# Designing a minibinder against a Limnochorda pilosa hydrogenase

The target is a hydrogenase from Limnochorda pilosa.

Target sequence: MRRALVMGLGNPLYGDDGFGVQAIAAFARRFRCEPSVAAVDGGTGGLDLLAYLEEASELVLLDAVRGPGPPGTIVELSAGELARRGGTLLSQHQVGLEEALGLALWRGRLPARAMLVGVVPGWLQLGTGLSPAVAAALPEAVDRAAAWLRRWGVQVMEVPMGEGDRGNEGSA

Starting binder: MVTQEDVEKELEEVKRKMRENARKRGIEFTDEDEKRLIRILLRRYRSFRRAGNDEDFVRFLRYLLE

Modelled complex:
């Protein structure tokens, strides 16, 4: 049985290129889904990425992308648009994703319900952590990923914060 | 060991498969798409060869031919 897939991509050692990895971690902490979804850290991509894409019933990708606007701008694109455009919208570290999307398209196995929710990066040098602009955009990007899943019929429920909200204790 | 000659032989089969799949599904597969496919396959071959992962490239090609 095929499942919905939410995948974060990128290299967390290179500034805002860690956006997708941070976003998928935030998604997994904030939400539970019925039916369950696979929430996957895809890293910088690789050989098996094509199989992941082709087995998904619905697909949300989270990644830093080239796009119009200042750092932190959220960009939403269908996977079909990405598959046809080549690498003009993805950073060079995501050549494998662009290739996998194109291959899946030509094989007729790209999911019809597939979206990228991306952010325009500002800081890509070696160093962990997101720039302030991209960090500020991260909660909304995660909300948009959840919204796409809801549009496709996945129940997406926010995890109750009764005892698990360590970051906000004591009115930070 | 996977040679460039081996890749070129497999490339023609992969091209034929992709064209057939596209036609069966009503997906456009232009001359530019074919050139892009060739570029993808050659880049991946060279990347796998540099990393010493010839077996992984053979597995990748077999997946494409399914």
């Amino acid at each position: 049985m095929r499942r919905a897939l939410v995948m974060g991509l990128g290299n967390p050692l290179y500034g805002d290129d860690g956006f997708g990895v941070q976003a998928i971690a935030a998604f997994a902490r904030r939400f539970r889904c019925e039916p369950s979804v696979a929430a996957v850290d895809g890293g910088t991509g690789g050989l098996d990425l094509l199989a992941y894409l082709e087995e998904a019933s619905e697909l949300v990708l989270l990644d830093a992308v080239r796009g119009p606007g200042p750092p932190g701008t959220i960009v939403e694109l269908s996977a079909g648009e990405l598959a046809r455009r080549g690498g003009t919208l993805l950073s060079q570290h995501q050549v494998g994703l662009e290739e996998a999307l194109g291959l899946a398209l030509w094989r007729g196995r790209l999911p019809a319900r597939a979206m990228l929710v991306g952010v325009v990066p500002g800081w890509l040098q070696l160093g962990t952590g997101l720039s302030p602009a991209v960090a500020a955009a991260l909660p909304e990007a995660v909300d948009r990923a959840a919204a796409w899943l809801r549009r496709w019929g996945v129940q997406v429920m926010e995890v109750p914060m009764g005892e698990g909200d360590r970051g906000n204790e004591g009115s930070a | 060991m996977v040679t460039q000659e081996d890749v070129e032989k497999e490339l023609e089969e992969v091209k034929r498969k992709m064209r057939e799949n596209a036609r069966k599904r009503g997906i456009e597969f232009t001359d530019e798409d074919e050139k892009r496919l060739i570029r993808i396959l050659l880049r991946r071959y060279r990347s796998f060869r540099r990393a010493g992962n010839d077996e992984d490239f053979v597995r990748f090609l077999r997946y494409l031919l399914e």

All structures here are computed, and so is every verdict on whether a change helps, harms or preserves binding; nothing is measured.

## The surface around target L47 and W106

The first variant makes R25E, I27F and F60E in the binder. R25 rests on target G108, I27 grazes target L105 and G108, and F60 lies against target L47 and L103. Predicted binding is about the same. F27 reaches target W106, but E25 only brushes G108 and E60 keeps just L47, so gains and losses may cancel. The starting binder remains the current lead, the design on which each variant is built until another beats it.

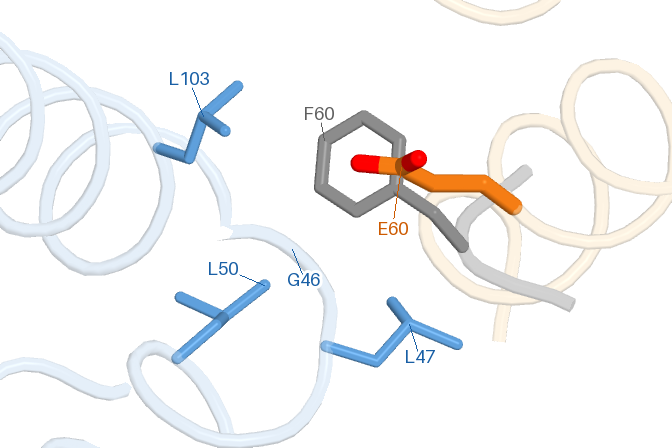
F60E near target L47, L50 and L103, with the old side chain in gray, the new one in orange and target residues in blue. In every panel, a dashed line is a polar contact in that particular model; some don't hold up in repeat predictions, and the text doesn't count them.

A22V, L37I and R59E alter a light contact with target W106, a firmer one with the same ring, and a glancing one with target L47, respectively. This variant is predicted to bind worse. V22 and I37 both meet W106, while E59 has no steady partner. The contacts do not explain the decline, though β-branched residues such as valine and isoleucine generally suit helices less well.

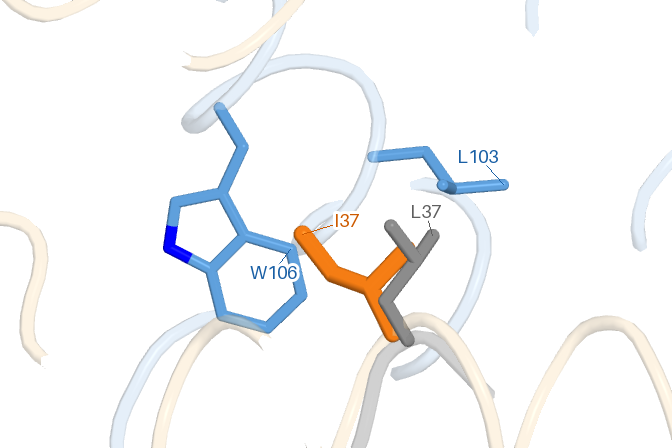
L37I beside target L103 and W106.

## Helices 2 and 3

D33L, R43H and R59K come next. D33 touches target W106, R43 lies against target V95 and forms a salt bridge with E99, and R59 skims target L47. The modelled interaction gets much weaker, and no reliable binding arrangement emerges. Histidine is shorter than arginine and mostly uncharged, so losing the salt bridge is one plausible cause.

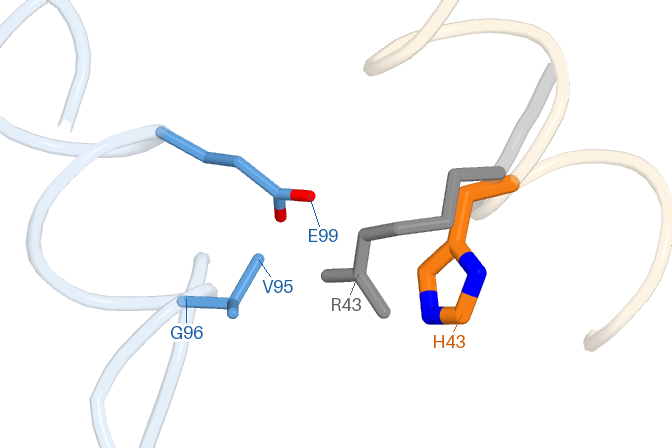
R43H with target V95, G96 and E99.

F48G and F60M replace two rings that cover target L47, with F60 also reaching L103. The pair comes out far behind in the prediction, without a dependable placement. Since a variant with glutamate at 60 was tolerated, suspicion falls on glycine, which removes a whole side chain and tends to loosen helices.

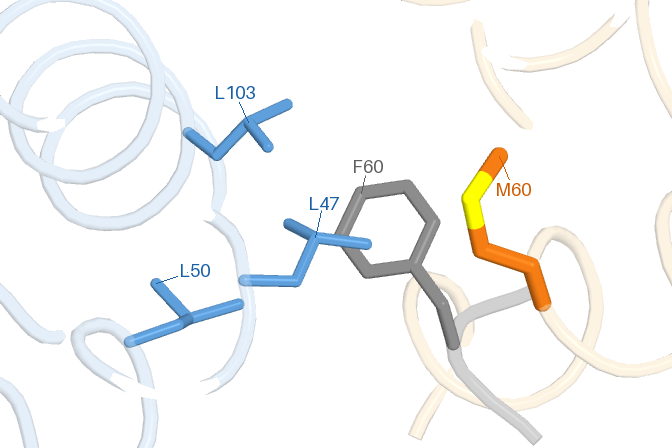
F60M near target L47, L50 and L103.

Another variant combines D33A, Y63M and E66Q. D33 meets target W106, and E66 grazes target R109. Y63 spans target L50, A51, E54 and R107, hydrogen bonding to E54 and, through its backbone, to R107. Predicted binding is far worse, and the complex is uncertain. Methionine lacks tyrosine's ring and hydroxyl, although the loss of D33 may also matter.

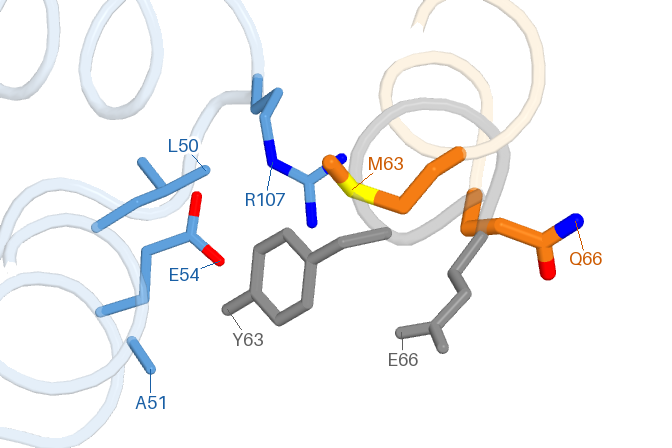
Y63M and E66Q with target L50, A51, E54 and R107.

R36K, L37S and R43Y all fall in helix 2. R36 hydrogen bonds to the backbone of target A83 and E98, R36 and L37 both contact target W106, and R43 pairs with target E99. The variant falls far behind in the prediction and cannot be placed with confidence. Serine offers little nonpolar surface and tyrosine has no positive charge, so either could be costly.

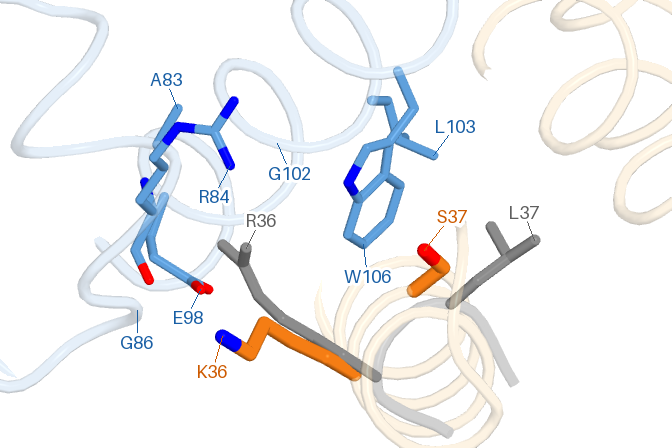
R36K and L37S, overlaid on the earlier design's pose, near target A83, E98, L103 and W106.

## Helix 1, the loop and their neighbors

Consider R25H, I40M and R59D. R25 contacts target G108, I40 sits against target E99 and W106, and R59 lightly meets target L47. The result is a much weaker modelled interaction with no trustworthy geometry. Flexible methionine may fill the space at 40 less well, but the three effects cannot be separated.

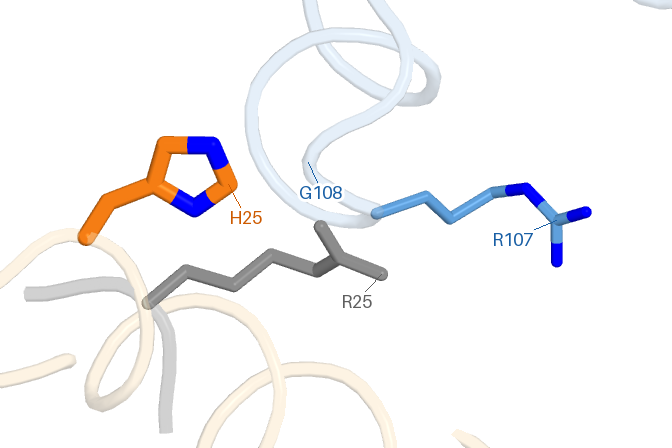
R25H, overlaid on the earlier design's pose, beside target R107 and G108.

A22Y and R25N change helix 1, where A22 just reaches target W106 and R25 lies on target G108. This binder is predicted to bind far worse, and its position is unresolved. A tyrosine ring may be too bulky for the space alanine occupied, and asparagine favors helices less than arginine does.

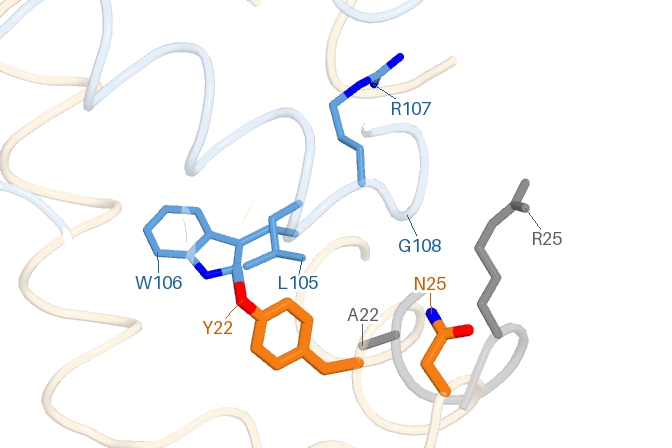
A22Y and R25N along target L105, W106, R107 and G108.

## Aromatic contacts with target W106 and R107

F29L and Y63D exchange the loop ring that meets target W106 and the tyrosine that spans target L50 to R107. The prediction puts this variant far behind and finds no convincing complex. Both aromatic surfaces are gone, and aspartate could bring a negative charge close to target E54.

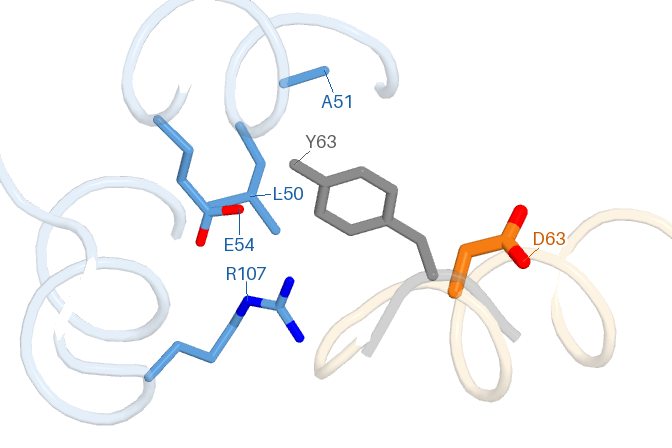
Y63D, overlaid on the earlier design's pose, with target L50, A51, E54 and R107.

R36S and Y63N replace hydrogen-bonding partners of target A83 and E98, and of target E54, respectively. The modelled interaction weakens sharply, leaving no well-defined arrangement. Asparagine is neutral, so charge repulsion cannot account for every setback involving 63. Lost reach and ring surface are a more general explanation, though S36 may contribute.

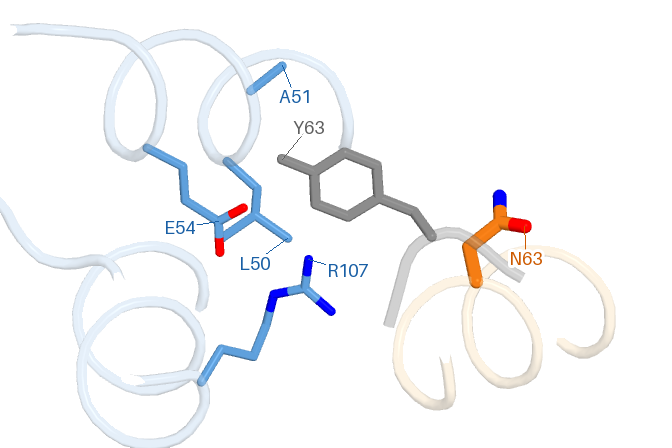
Y63N near target L50, A51, E54 and R107.

F29Y, R43Y and L64Y put tyrosines at three sites. F29 touches target W106, R43 pairs with target E99, and L64 meets target L103 while its backbone bonds to R107. Binding is predicted to be far worse, with no credible placement. The salt bridge from 43 is again impossible, and the larger side chains at 29 and 64 may crowd the interface.

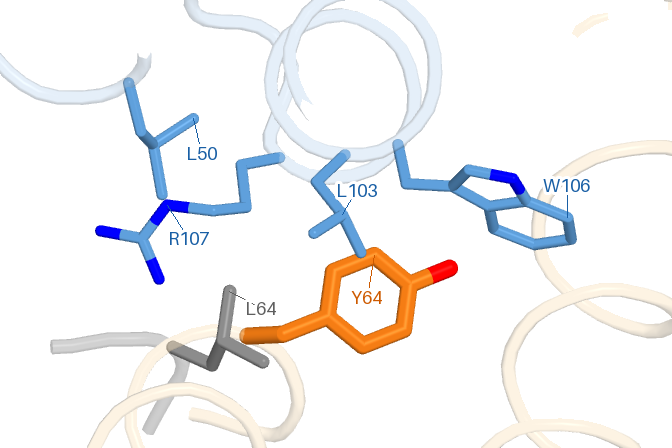
L64Y among target L50, L103, W106 and R107.

## Target E99 and the edge near R109

R25M, R43K and R44V replace three arginines. R25 contacts target G108, both R43 and R44 form salt bridges with target E99, and R44 also bonds to the backbone of target G96. The variant is predicted to bind better and becomes the current lead, carrying all three substitutions forward.

M25 still meets G108. K43 keeps the E99 bridge and adds a hydrogen bond to the backbone of target Q94, while V44 settles against target L47. Elsewhere, the backbone of binder E66 bonds to target R109, though F60 and Y63 lose some packing. One positive partner for E99 may be enough, freeing position 44 for a nonpolar contact.

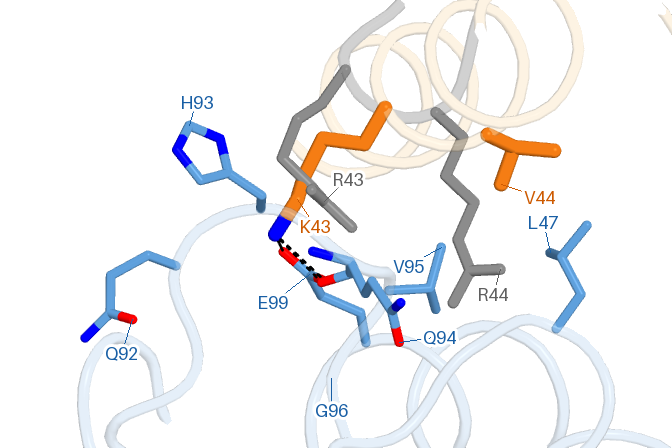
R43K and R44V with target L47, Q94, V95, G96 and E99.

Y63D and E66W are made on this new lead, where Y63 contacts target E54 and R107 and the backbone of E66 bonds to target R109. The modelled interaction gets weaker. Both backbone hydrogen bonds survive, as they need no particular side chain. D63, however, loses the bond to E54 and the packing against R107, the likely cost.

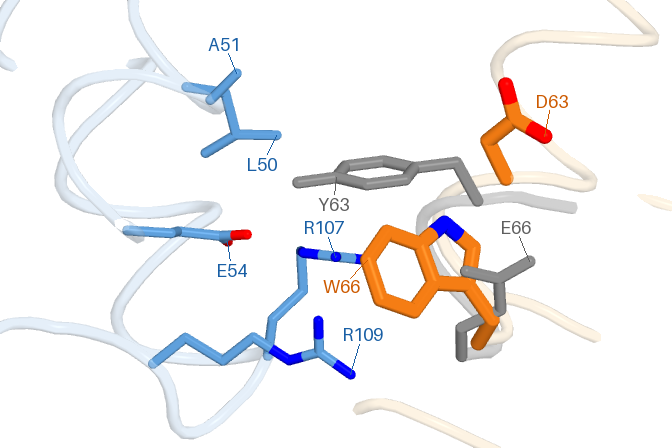
Y63D and E66W near target E54, R107 and R109.

## The pocket for target W106

K9R, K15I and M18A all lie in helix 1. Neither lysine has a steady target contact, whereas M18 touches target W106 and R107. This variant comes out ahead in the prediction, and all three substitutions join the current lead.

R9 and I15 also lack steady contacts, and A18 keeps only W106. Binder A22 and I27 now meet that ring as R36 and I40 release it, and the backbone of binder E28 bonds to target R84. The smaller residue at 18 may let W106 nestle toward helix 1, though no variant tests it alone.

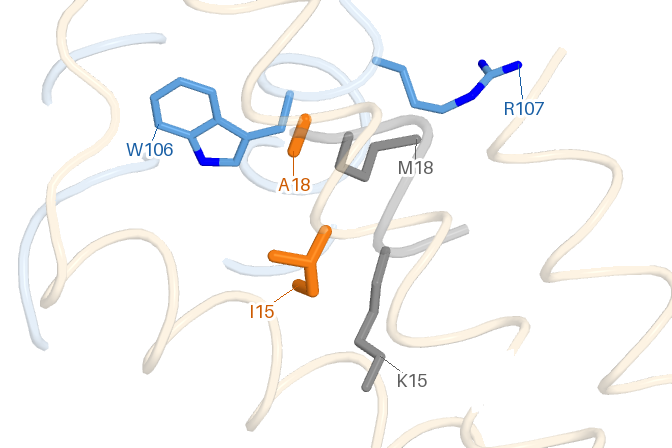
M18A and K15I, shown with target W106 and R107.

F29W and L37M alter two residues lining target W106. Predicted binding is worse. Both replacements still touch the ring, and M37 also reaches target L103, so lost contact at these positions does not explain the result. Their shapes may simply fit less well.

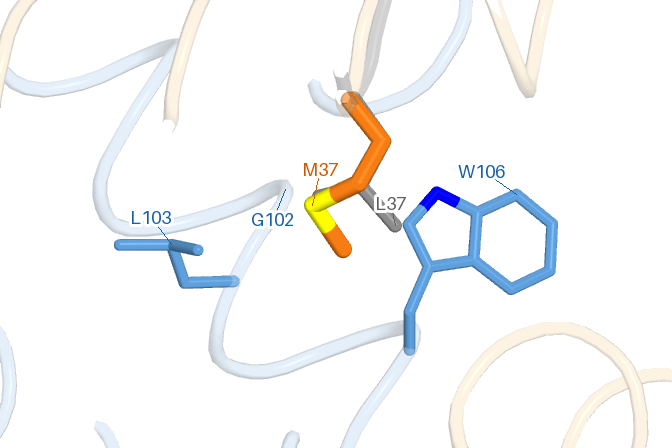
L37M beside target G102, L103 and W106.

F29K and F60L replace phenylalanines that contact target W106 and L47, respectively. The variant comes out behind in the prediction. K29 touches W106 and bonds to its backbone, and L60 retains L47, but the binder shifts. Binder A22 leaves W106, and binder N21 loses its hydrogen bonds to the backbone of target W106 and R107. The new bond probably cannot repay these losses.

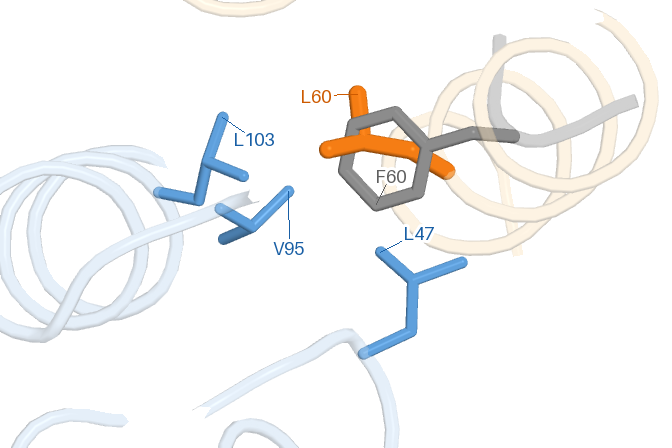
F60L, with the old binder overlaid on the new pose, near target L47, V95 and L103.

Next are I27K, T30A and Y63F. I27 rests against target W106, T30 brushes target R84, and Y63 contacts target L50 and R107 while bonding to E54. The modelled interaction becomes much weaker, with no reliable structure for the complex. Phenylalanine keeps the ring but lacks the hydroxyl; a charged lysine beside W106 is an equally plausible cause.

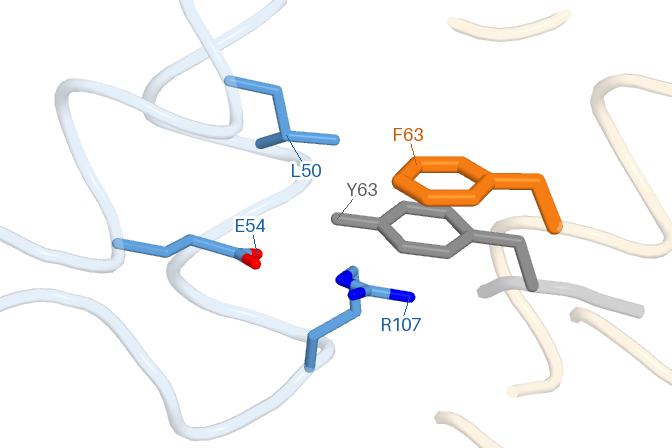
Y63F with target L50, E54 and R107.

## Helix 2 and the target's loops

M25T, L37M and K43L change residues touching target G108, W106 and E99, respectively. K43 also lies along target S91 to Q94, bonding to that loop's backbone. This variant is predicted to bind far worse. M37 keeps W106, but T25 loses G108, and binder A18, A22 and I27 all leave W106. L43 merely skims target H93 and V95. It can form neither the salt bridge nor the side-chain hydrogen bonds, which likely explains part of the drop.

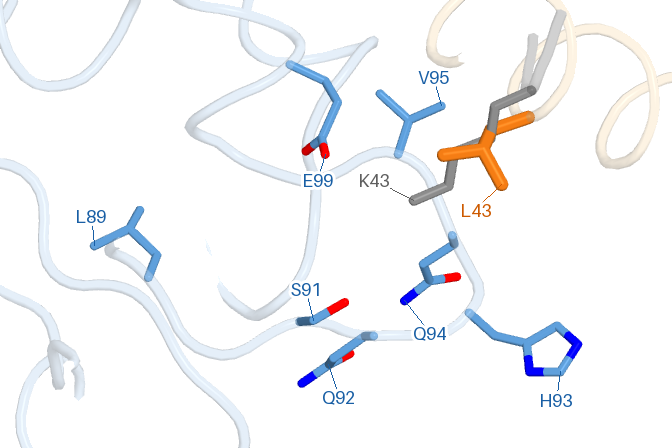
K43L beside target S91, Q92, H93, Q94 and E99.

R36V and R46E replace two helix 2 arginines. R36 bonds to the backbone of target A83 and R85 and forms a salt bridge with target E98, while R46 has no steady partner. The modelled interaction gets stronger, and both substitutions enter the current lead.

V36 only grazes target A83 and R84, and E46 has no steady contact. Binder K43 gains a bond to the backbone of target Q92, and binder F60 regains target L103. These contacts do not clearly explain the gain, though less positive charge near target R84 might help. R36 appears dispensable here, even though earlier variants carrying lysine or serine there fared poorly.

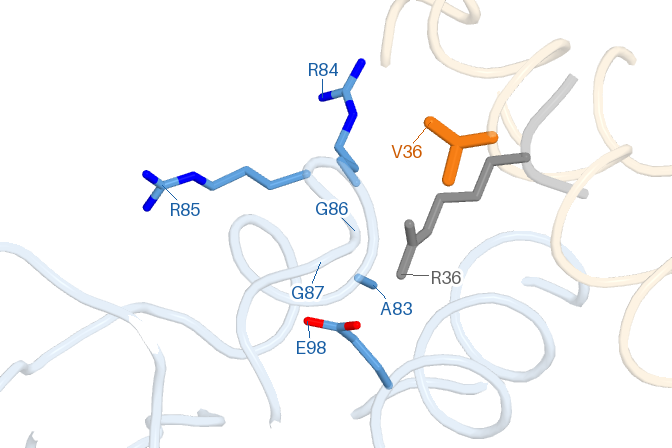
R36V near target A83, R84, R85 and E98.

## What the predictions favor

The best design carries K9R, K15I, M18A, R25M, R36V, R43K, R44V and R46E. It is predicted to bind far better than the starting binder, with a confidently modelled interface.

Final binder: MVTQEDVERELEEVIRKARENARKMGIEFTDEDEKVLIRILLKVYESFRRAGNDEDFVRFLRYLLE

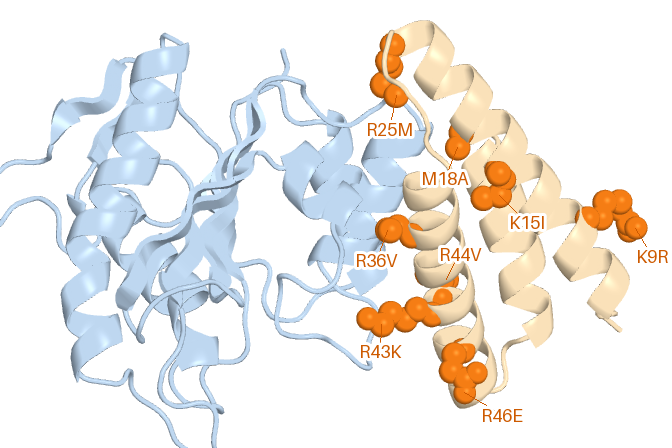
The whole final complex, with the target in pale blue, the binder in pale orange and side chains that differ from the start as orange spheres.

Because substitutions came in groups, these preferences are inferences. The predictions favor a largely nonpolar pocket around target W106, with small residues at binder 18 and 22, alongside M25, I27, F29 and L37. At its rim, binder N21 bonds to the target backbone and D33 pairs with target R84.

Target E99 appears to want a long, positive side chain at 43, with lysine also reaching the loop around target Q92. Target L47 and L103 suit nonpolar cover from binder I40, V44, F48 and F60, although 60 shows some tolerance. Binder Y63 lies against target R107, and the backbones at 64 and 66 bond to target R107 and R109.

The predictions argue against removing the charge at 43, replacing Y63, F29, L37 or D33, enlarging A22, or putting glycine at 48. They favor preserving the fit around W106 over simply adding contacts.